Engineer: The starting design is a nanobody, numbered sequentially along its chain: QVQLQESGGGLVQSGGSLRLSCAASRNIRGFYATGWYRQAPGNQRELVASITGRGFTRYVDSVKGRFTISRDIAENTVYLQMNSLNPEDTAVYYCKGSEIGGIDVPYYWGKGTQVTVSS
Its target is a bacterial ParE-like toxin domain-containing protein: MISHTTDRFRKALKELPDHIQHQAKVAFELWKKNPYHPSLRFKQIHSSKPIYSVRIGRGYRAIGVQEDEVMIWFWIGSHADYDKLITQI

Co-folded model of the target and the binder:
């Protein structure tokens, strides 16, 4: 499965602390090797659409959409912002 | 809303070529993926080819080497170049666009264009 990011995702990531940016890189490399690694908490978060999340360190998550065996990461943010966002799905 | 309009279908002899176009009613720069699907009578609609916003392409095995998907951002148009056509390629071809709107991922479909390949 191929992994891409959107411009919006990259801009949001750049505004996070450097250690979170590093943790994101580590998480995505692990996801490419083993998306079901327990530390990733990789899961579908929409009942019908292929929208997924992964854990980034202790306090952050990223959201992606799968299309044609490509994962497109389009959102990253704090776990608190993530919790608010997923209640609207 | 986005409207997609396919064109370029028709009748062609086996071994021939066609180029399908999919014109979007607005800027396709925001699409994270666009693609072509086809549906033959009695079958479900199936993926033929897709291209992501970064330009990565994918093809179903039966069309690899014969079909090429591309897009022109300035013209808001997605293309499918179909070479070495055979009768099994006969179908209605549909354009699909995929967008990210906040956390939602809306899909848009064209009305389809008929491709008929005679033996």
């Amino acid at each position: 499965m191929i992994s891409h990011t959107t411009d919006r995702f990259r801009k949001a990531l750049k505004e996070l602390p450097d250690h979170i940016q590093h943790q994101a890189k580590v998480a995505f490399e692990l996801w490419k090797k083993n998306p079901y690694h327990p530390s990733l908490r990789f899961k579908q978060i929409h009942s019908s659409k292929p929208i997924y999340s992964v854990r980034i360190g202790r306090g952050y998550r990223a959201i992606g959409v799968q299309e044609d065996e490509v994962m497109i990461w389009f959102w990253i943010g704090s776990h608190a912002d993530y919790d608010k966002l997923i209640t609207q799905i | 809303q986005v409207q997609l309009q396919e064109s370029g279908g028709g009748l062609v002899q086996s071994g021939g070529s066609l180029r399908l176009s999919c014109a979007a009613s607005r800027n396709i720069r925001g699409f994270y993926a666009t693609g072509w699907y086809r549906q033959a009578p009695g079958n479900q609609r199936e993926l033929v080819a897709s291209i992501t916003g970064r330009g990565f392409t994918r093809y179903v095995d039966s069309v690899k080497g014969r079909f090429t998907i591309s897009r022109d951002i300035a013209e808001n148009t997605v293309y499918l170049q179909m070479n070495s056509l055979n009768p099994e390629d006969t179908a209605v071809y549909y354009c699909k666009g995929s967008e990210i709107g906040g956390i939602d991922v809306p899909y848009y479909w064209g009305k389809g264009t008929q491709v008929t390949v005679s033996s």
How does the nanobody sit?

Analyst: It has no reliable placement on the target, so no contacts can be assigned. Every structure and binding change here is computed, not measured.

Engineer: The first step is Y32G/S50P/I100P, one mutation in each of the binder's CDR loops. What happens?

Analyst: Predicted binding is reduced, and the placement stays uncertain. Glycine loosens a backbone and proline restricts it, but no contacts explain the result.

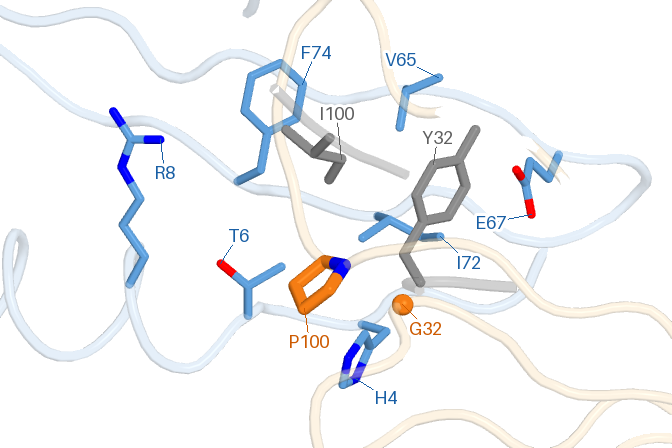
Y32G and I100P near the target's Val65, Glu67, Ile72 and Phe74, with old side chains gray, new ones orange and target residues blue. Each close-up shows one of several predicted models, with close polar atoms joined by dashes; the text follows the consensus of the predictions, so the two can differ.

Engineer: And Y32W/R58V/I103N, again at positions without known partners?

Analyst: These are predicted to impair binding. There is still no dependable pose to interpret, and the starting design remains the incumbent, the best so far.

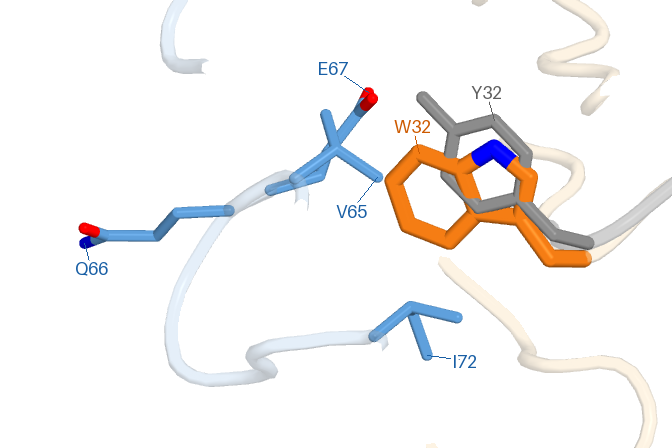
Y32W with the target's Val65, Gln66, Glu67 and Ile72.

Engineer: What about A33M alone, replacing an alanine in CDR1 with no assigned contacts?

Analyst: Predicted binding is improved, and the mutation is kept. A confident pose emerges, with Met33 against the target's Glu67, Asp68 and Val70. Its long, flexible side chain probably reaches a surface that alanine cannot.

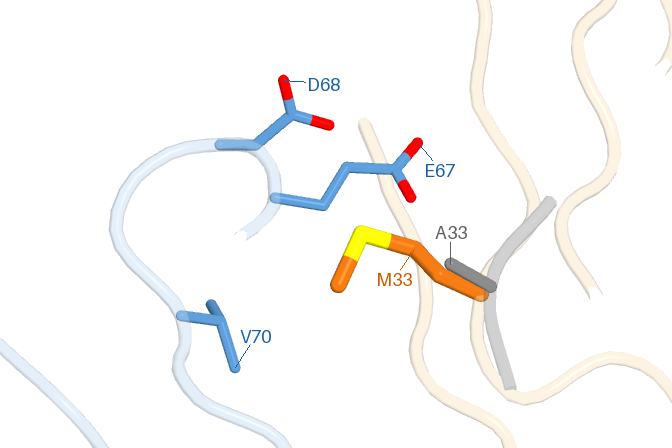
A33M with the target's Glu67, Asp68 and Val70.

Engineer: Next is G30D/T34S/R54E. The binder's Gly30 and Thr34 have no stable partners, while Arg54 in CDR2 lies near the target's Arg10.

Analyst: The set is predicted to improve binding and becomes the incumbent. Glu54 forms a salt bridge with Arg10, while Asp30 and Ser34 make no lasting contact. The binder's Ile103 also trades the target's Gln88 for Phe74. Turning repulsion into attraction is the likeliest cause, though it is not isolated.

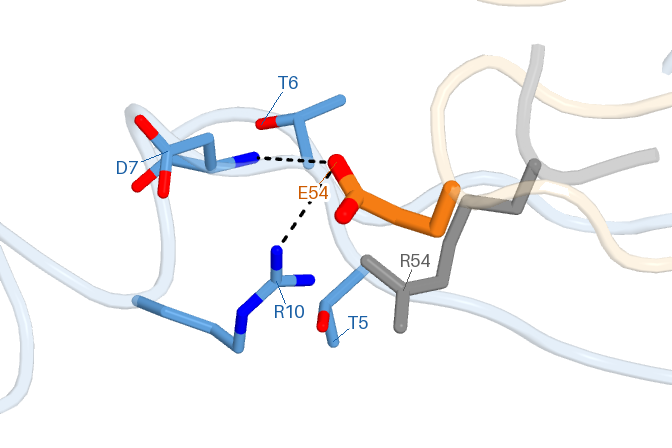
R54E with the target's Thr6, Asp7 and Arg10.

Engineer: Thr52 in CDR2 only grazes the target's His4. How does T52V fare?

Analyst: Predicted binding is reduced, so threonine stays. Val52 rests against the target's His4, Val70 and Ile72, and the binder's Phe56 picks up the target's Ile2. The extra packing does not explain the decline.

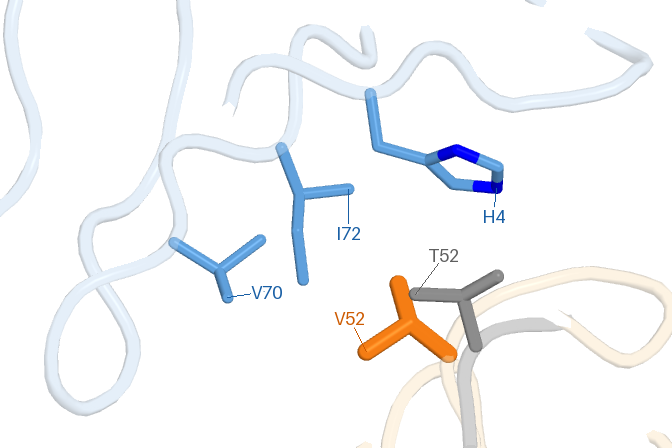
T52V with the target's His4, Val70 and Ile72.

Engineer: Asp104 in CDR3 has a salt bridge with the target's Lys49. What does D104E do?

Analyst: Predicted binding is essentially unchanged, and aspartate is retained. The longer Glu104 has the same charge but no persistent contact, suggesting that this bridge contributes little in this design.

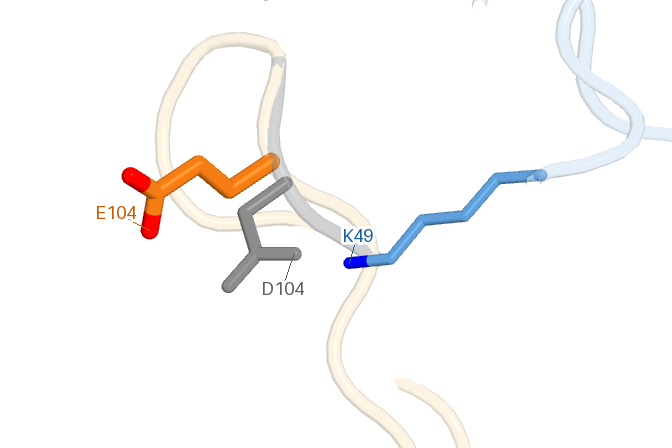
D104E with the target's Lys49.

Engineer: Now G53A/F56A/P106A. Phe56 in CDR2 leans on the target's His4, while the binder's Gly53 and Pro106 touch nothing consistently.

Analyst: Predicted binding is greatly improved, and all three carry forward. Ala56 hardly reaches His4, and the other alanines have no steady partners. The gains lie in CDR3: Ile103 adds the target's Trp75 and Ile86, and Val105 makes a backbone hydrogen bond to the target's Lys49. Removing the ring or the proline may let the loops settle differently, but the credit cannot be divided.

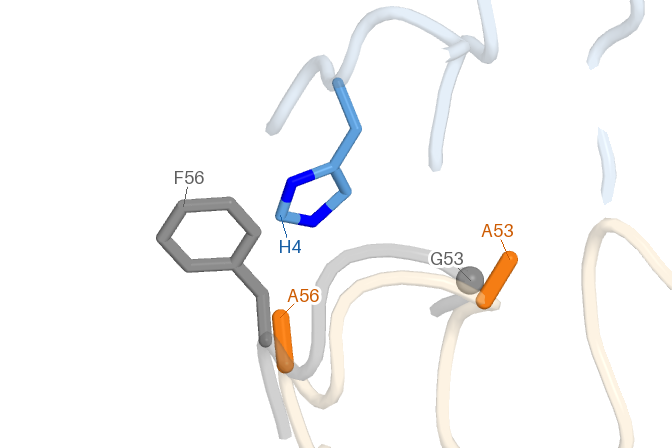
F56A and G53A with the target's His4.

Engineer: Then E54A/S98T/Y107D? The binder's Glu54 pairs with the target's Arg10, Ser98 hydrogen-bonds to the target's Glu67, and Tyr107 brushes its Pro50, Val65 and Glu67.

Analyst: Predicted binding is sharply reduced, and the pose becomes unreliable. Alanine cannot keep the salt bridge, threonine may crowd the hydrogen bond, and Asp107 could repel Glu67. Any of these might contribute.

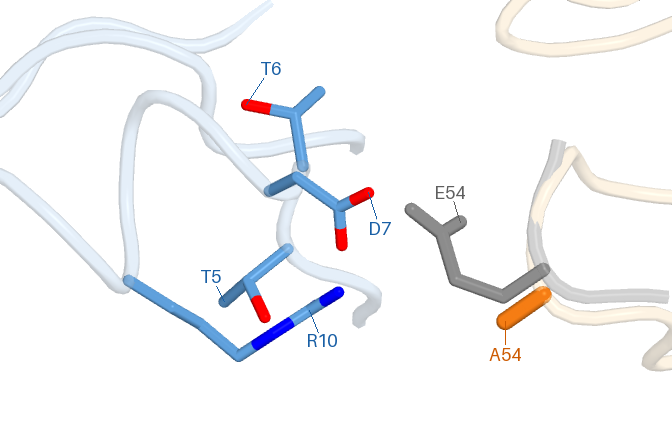
E54A with the target's Thr6, Asp7 and Arg10.

Engineer: Consider Y32F/I103V/D104T. The binder's Tyr32 lies on the target's Val65, Glu67 and Ile72, hydrogen-bonding to Glu67. Ile103 nestles among the target's Ile63, Phe74, Trp75, Leu85, Ile86 and Ile89, and Asp104 pairs with its Lys49.

Analyst: They are predicted to impair binding. Phe32 keeps the packing but lacks the hydroxyl for the hydrogen bond. Val103 reaches only Leu85 and Ile89, and Thr104 offers Lys49 a hydrogen bond in place of a salt bridge. These modest losses probably add up.

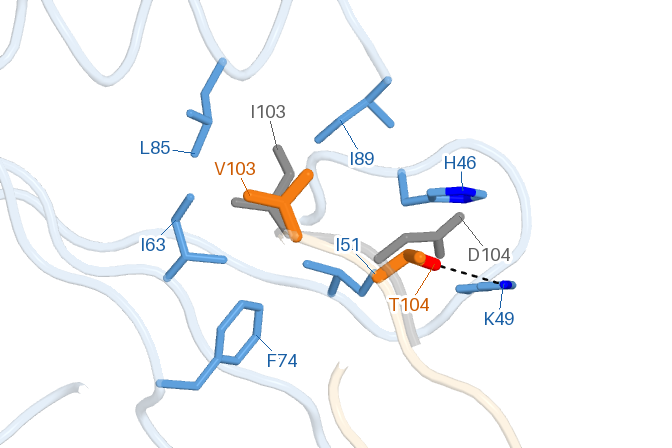
I103V and D104T with the target's Lys49, Ile63, Phe74, Leu85 and Ile89.

Engineer: What of R58I/I100Y/V105P? The binder's Arg58 hydrogen-bonds to the target's Asp68 backbone and touches Val70. Ile100 sits on the target's Phe74, and Val105 contacts its Ile51 and Val65 besides bonding to Lys49.

Analyst: Predicted binding is much reduced. Ile58 keeps Val70, Tyr100 keeps Phe74, and Pro105 lies against Lys49, Ile51 and Val65, but both hydrogen bonds disappear. Isoleucine has no side-chain donor and proline no backbone NH, which may account for that. The binder's Ile103 also loses the target's Trp75 and Ile86.

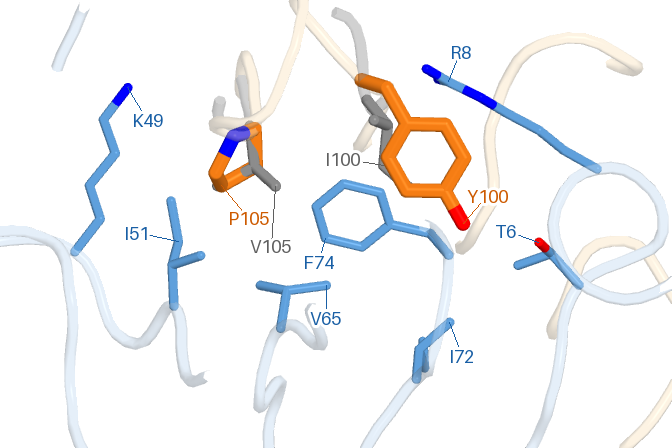
V105P and I100Y with the target's Lys49, Ile51, Val65 and Phe74.

Engineer: Y32Q/R58H/D104I changes the binder residues that bond to the target's Glu67, Asp68 and Lys49, respectively. The result?

Analyst: It is predicted to impair binding severely. Gln32 shifts to the target's Thr6, His58 touches its Ile2 and hydrogen-bonds to Glu69, and Ile104 has no stable partner. The binder's Tyr107 gains Glu67, but Ile103 loses Ile63, Trp75 and Ile86 on the target. The new contacts apparently cannot replace the old arrangement.

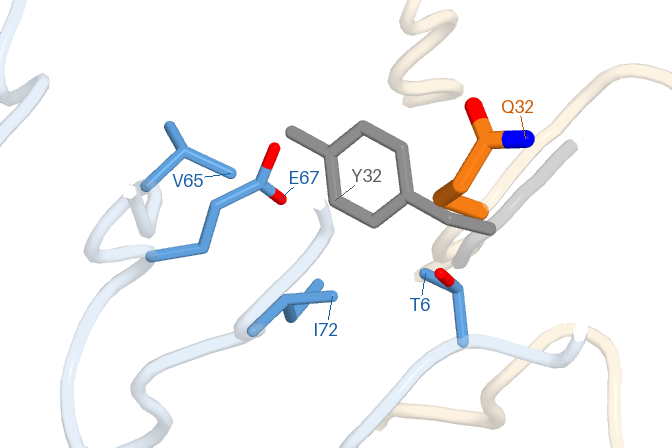
Y32Q with the target's Thr6, Val65, Glu67 and Ile72.

Engineer: And Y32D/I103R/D104G? That replaces the binder's ring on the target's Glu67, its isoleucine in the hydrophobic patch around Phe74, and its partner for Lys49.

Analyst: Predicted binding is heavily reduced. Asp32 touches only the target's Thr6, Arg103 keeps Leu85 and hydrogen-bonds to Gln88, and Gly104 skims Phe74. The binder's Arg58 and Ile100 gain the target's Ile2 and Ile72, respectively, but Met33 loses Glu67 and Val105 its backbone bond. An acid near Glu67 and a charge in a greasy patch both look unfavorable.

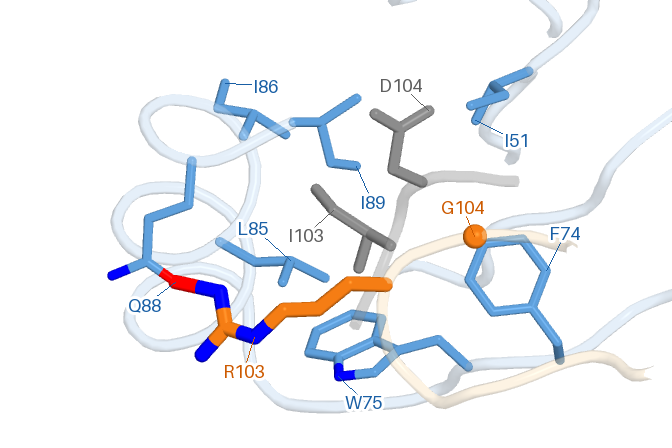
I103R and D104G with the target's Phe74, Leu85, Gln88 and Ile89.

Engineer: The binder's Met33 now spans the target's Glu67, Val70 and Ile72. How does M33I compare?

Analyst: Predicted binding is reduced, so methionine stays. Ile33 retains only Glu67, and the binder's Arg58 loses Val70 too. Since both alanine and isoleucine fare worse here, reach seems to matter as well as hydrophobicity.

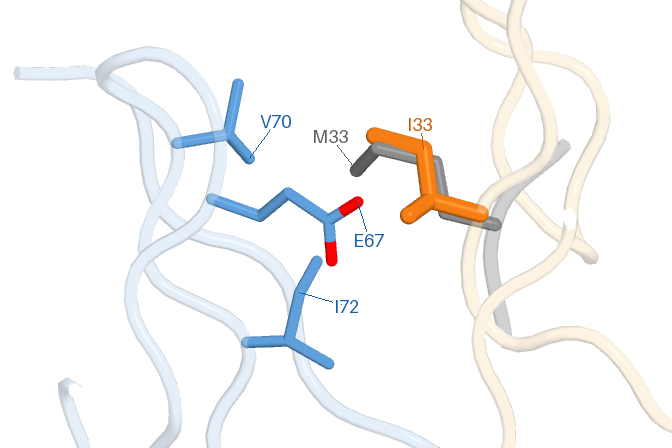
M33I with the target's Glu67, Val70 and Ile72.

Engineer: G102E/I103L/V105Y is all in CDR3. Gly102 grazes the target's Arg8 and Phe74, Ile103 fills the hydrophobic patch, and Val105 contacts the target's Lys49, Ile51 and Val65.

Analyst: The combination is predicted to impair binding substantially. Glu102 scarcely touches Arg8, and Leu103 holds only the target's Leu85. Tyr105 keeps the backbone bond and adds packing on Lys49 and Pro50. The binder's Ile100 gains Val65, but Tyr32 and Met33 stop packing against the target's Glu67. Leucine's different branching may fit poorly, or the added bulk may shift the loop.

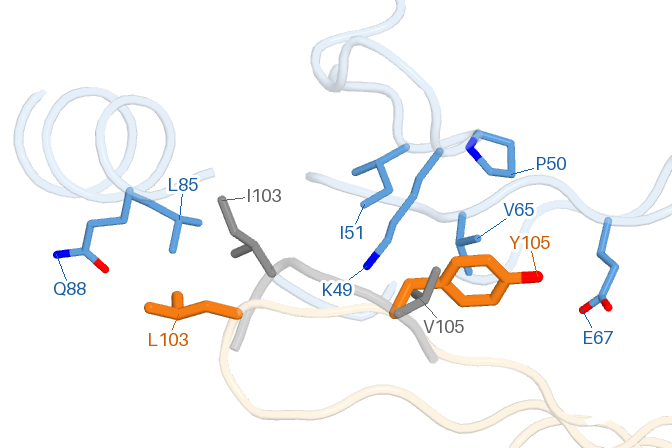
I103L and V105Y with the target's Lys49, Pro50, Ile51, Val65 and Leu85.

Engineer: What about S98R/I100F/V105N? In the binder, Ser98 bonds to the target's Glu67, Ile100 rests on its Phe74, and Val105 meets its Lys49, Ile51 and Val65.

Analyst: Predicted binding is greatly reduced, with no trustworthy pose left. Arginine complements Glu67 in charge but may be too large for serine's place, and asparagine is polar where valine met hydrophobic neighbors. Neither explanation is tested separately.

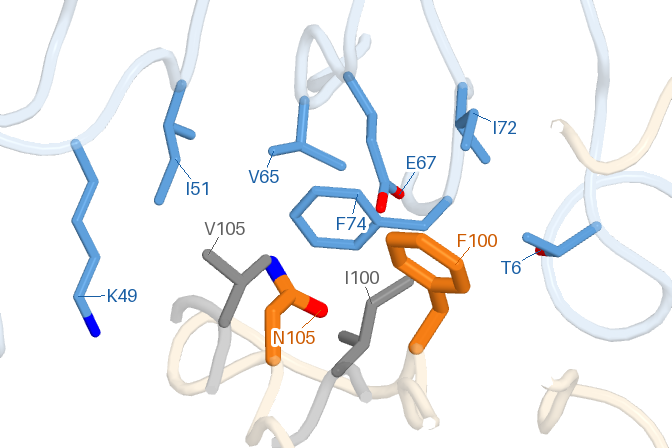
I100F and V105N with the target's Lys49, Ile51, Val65 and Phe74.

Engineer: Next, M33R/I100W/I103Q. The binder's Met33 covers the target's Val70 and Ile72 beside Glu67, while Ile100 and Ile103 both contact its Phe74.

Analyst: This is predicted to impair binding strongly, and the placement is again uncertain. Plausibly, arginine and glutamine are too polar for these surfaces, and tryptophan too bulky.

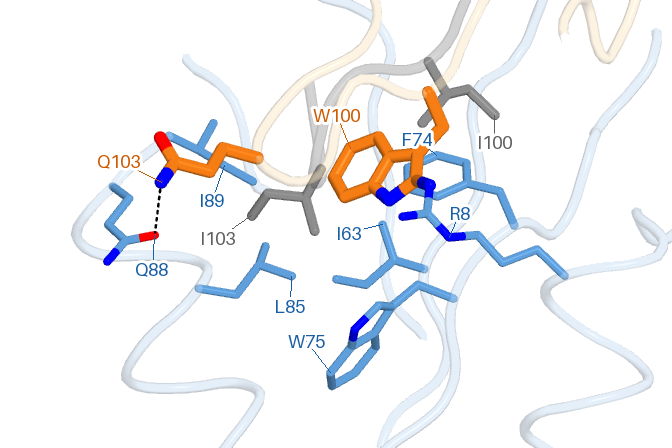
I103Q and I100W with the target's Ile63, Phe74, Trp75, Leu85 and Ile89.

Engineer: How about T52V/T57K/G101L? The binder's Thr52 now rests on the target's His4, while Thr57 and Gly101 have no regular partners.

Analyst: Predicted binding is improved, making this the incumbent. Val52 stays on His4, Lys57 and Leu101 make no steady contacts, and the binder's Ile103 loses the target's Trp75. The contacts do not explain the gain. T52V alone was unfavorable earlier, so either its surroundings matter or the other mutations outweigh it.

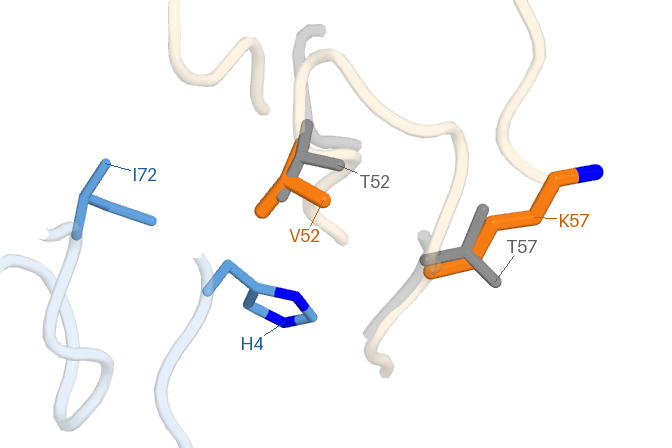
T52V and T57K with the target's His4 and Ile72.

Engineer: And I100L/D104E/Y107K? In CDR3, Ile100 touches the target's Phe74, Asp104 packs and pairs with its Lys49, and Tyr107 skims its Pro50, Val65 and Glu67.

Analyst: Predicted binding is reduced. Leu100 keeps Phe74, Glu104 lets go of Lys49, and Lys107 only brushes Glu67. The binder's Ile103 loses the target's Ile63, and Val105 loses its backbone bond, suggesting a displaced loop. D104E alone was neutral earlier, so it cannot simply take the blame.

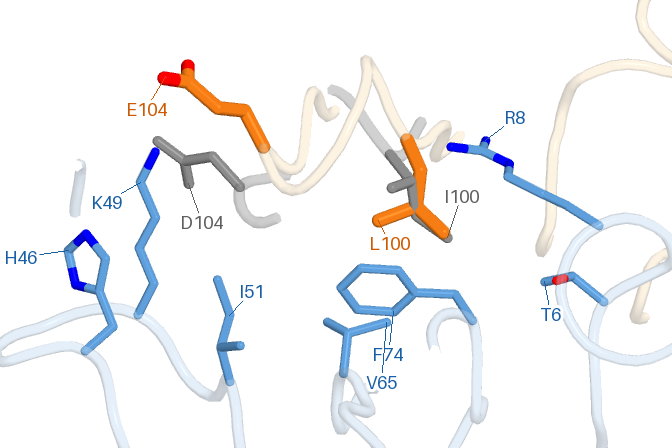
I100L and D104E with the target's Lys49, Ile51, Val65 and Phe74.

Engineer: Which design is best overall?

Analyst: The incumbent carrying G30D/A33M/T34S/T52V/G53A/R54E/F56A/T57K/G101L/P106A. Its modelled interface is confident, and predicted binding is greatly improved over the start. Its sequence is: QVQLQESGGGLVQSGGSLRLSCAASRNIRDFYMSGWYRQAPGNQRELVASIVAEGAKRYVDSVKGRFTISRDIAENTVYLQMNSLNPEDTAVYYCKGSEILGIDVAYYWGKGTQVTVSS

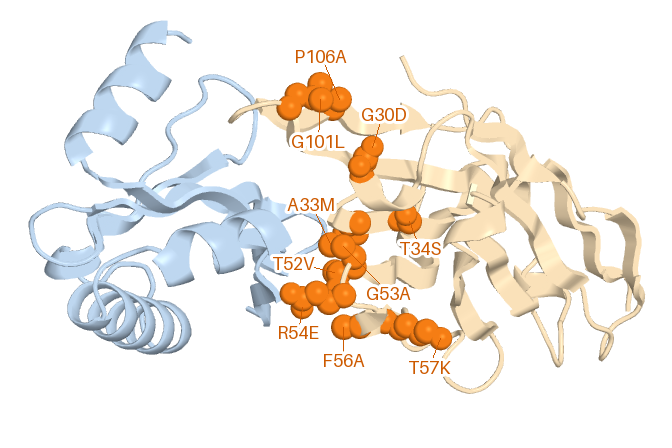
The whole final complex, with the target pale blue, the binder pale orange and side chains that differ from the start as orange spheres.

Engineer: So what does this target want from a binder?

Analyst: The predictions favor hydrophobic side chains of the right shape, bordered by polar partners. In CDR3, Ile103 fits the target's Ile63, Phe74, Leu85, Ile86 and Ile89, with Ile100 also on Phe74. The binder's Val105 covers the target's Ile51 and Val65 and offers Lys49 a backbone hydrogen bond.

Around the target's Glu67, they favor the binder's Tyr32 for its ring and hydroxyl, a long, flexible Met33, a small hydrogen-bonding Ser98 and a salt bridge from Lys96. The target's Asp68 takes hydrogen bonds from the binder's Arg58 and framework Tyr37, with Leu47 packed alongside. Acids at binder positions 54 and 104 complement the target's Arg10 and Lys49, although the latter bridge was dispensable in an earlier design.

The predictions argue against a positive charge facing Arg10, a shorter, branched residue at binder position 33, polar or differently shaped residues at 103, proline at 105, and losing the tyrosine at 32. Most of that evidence comes from combined mutations, so it is firmest for Met33, which is compared on its own.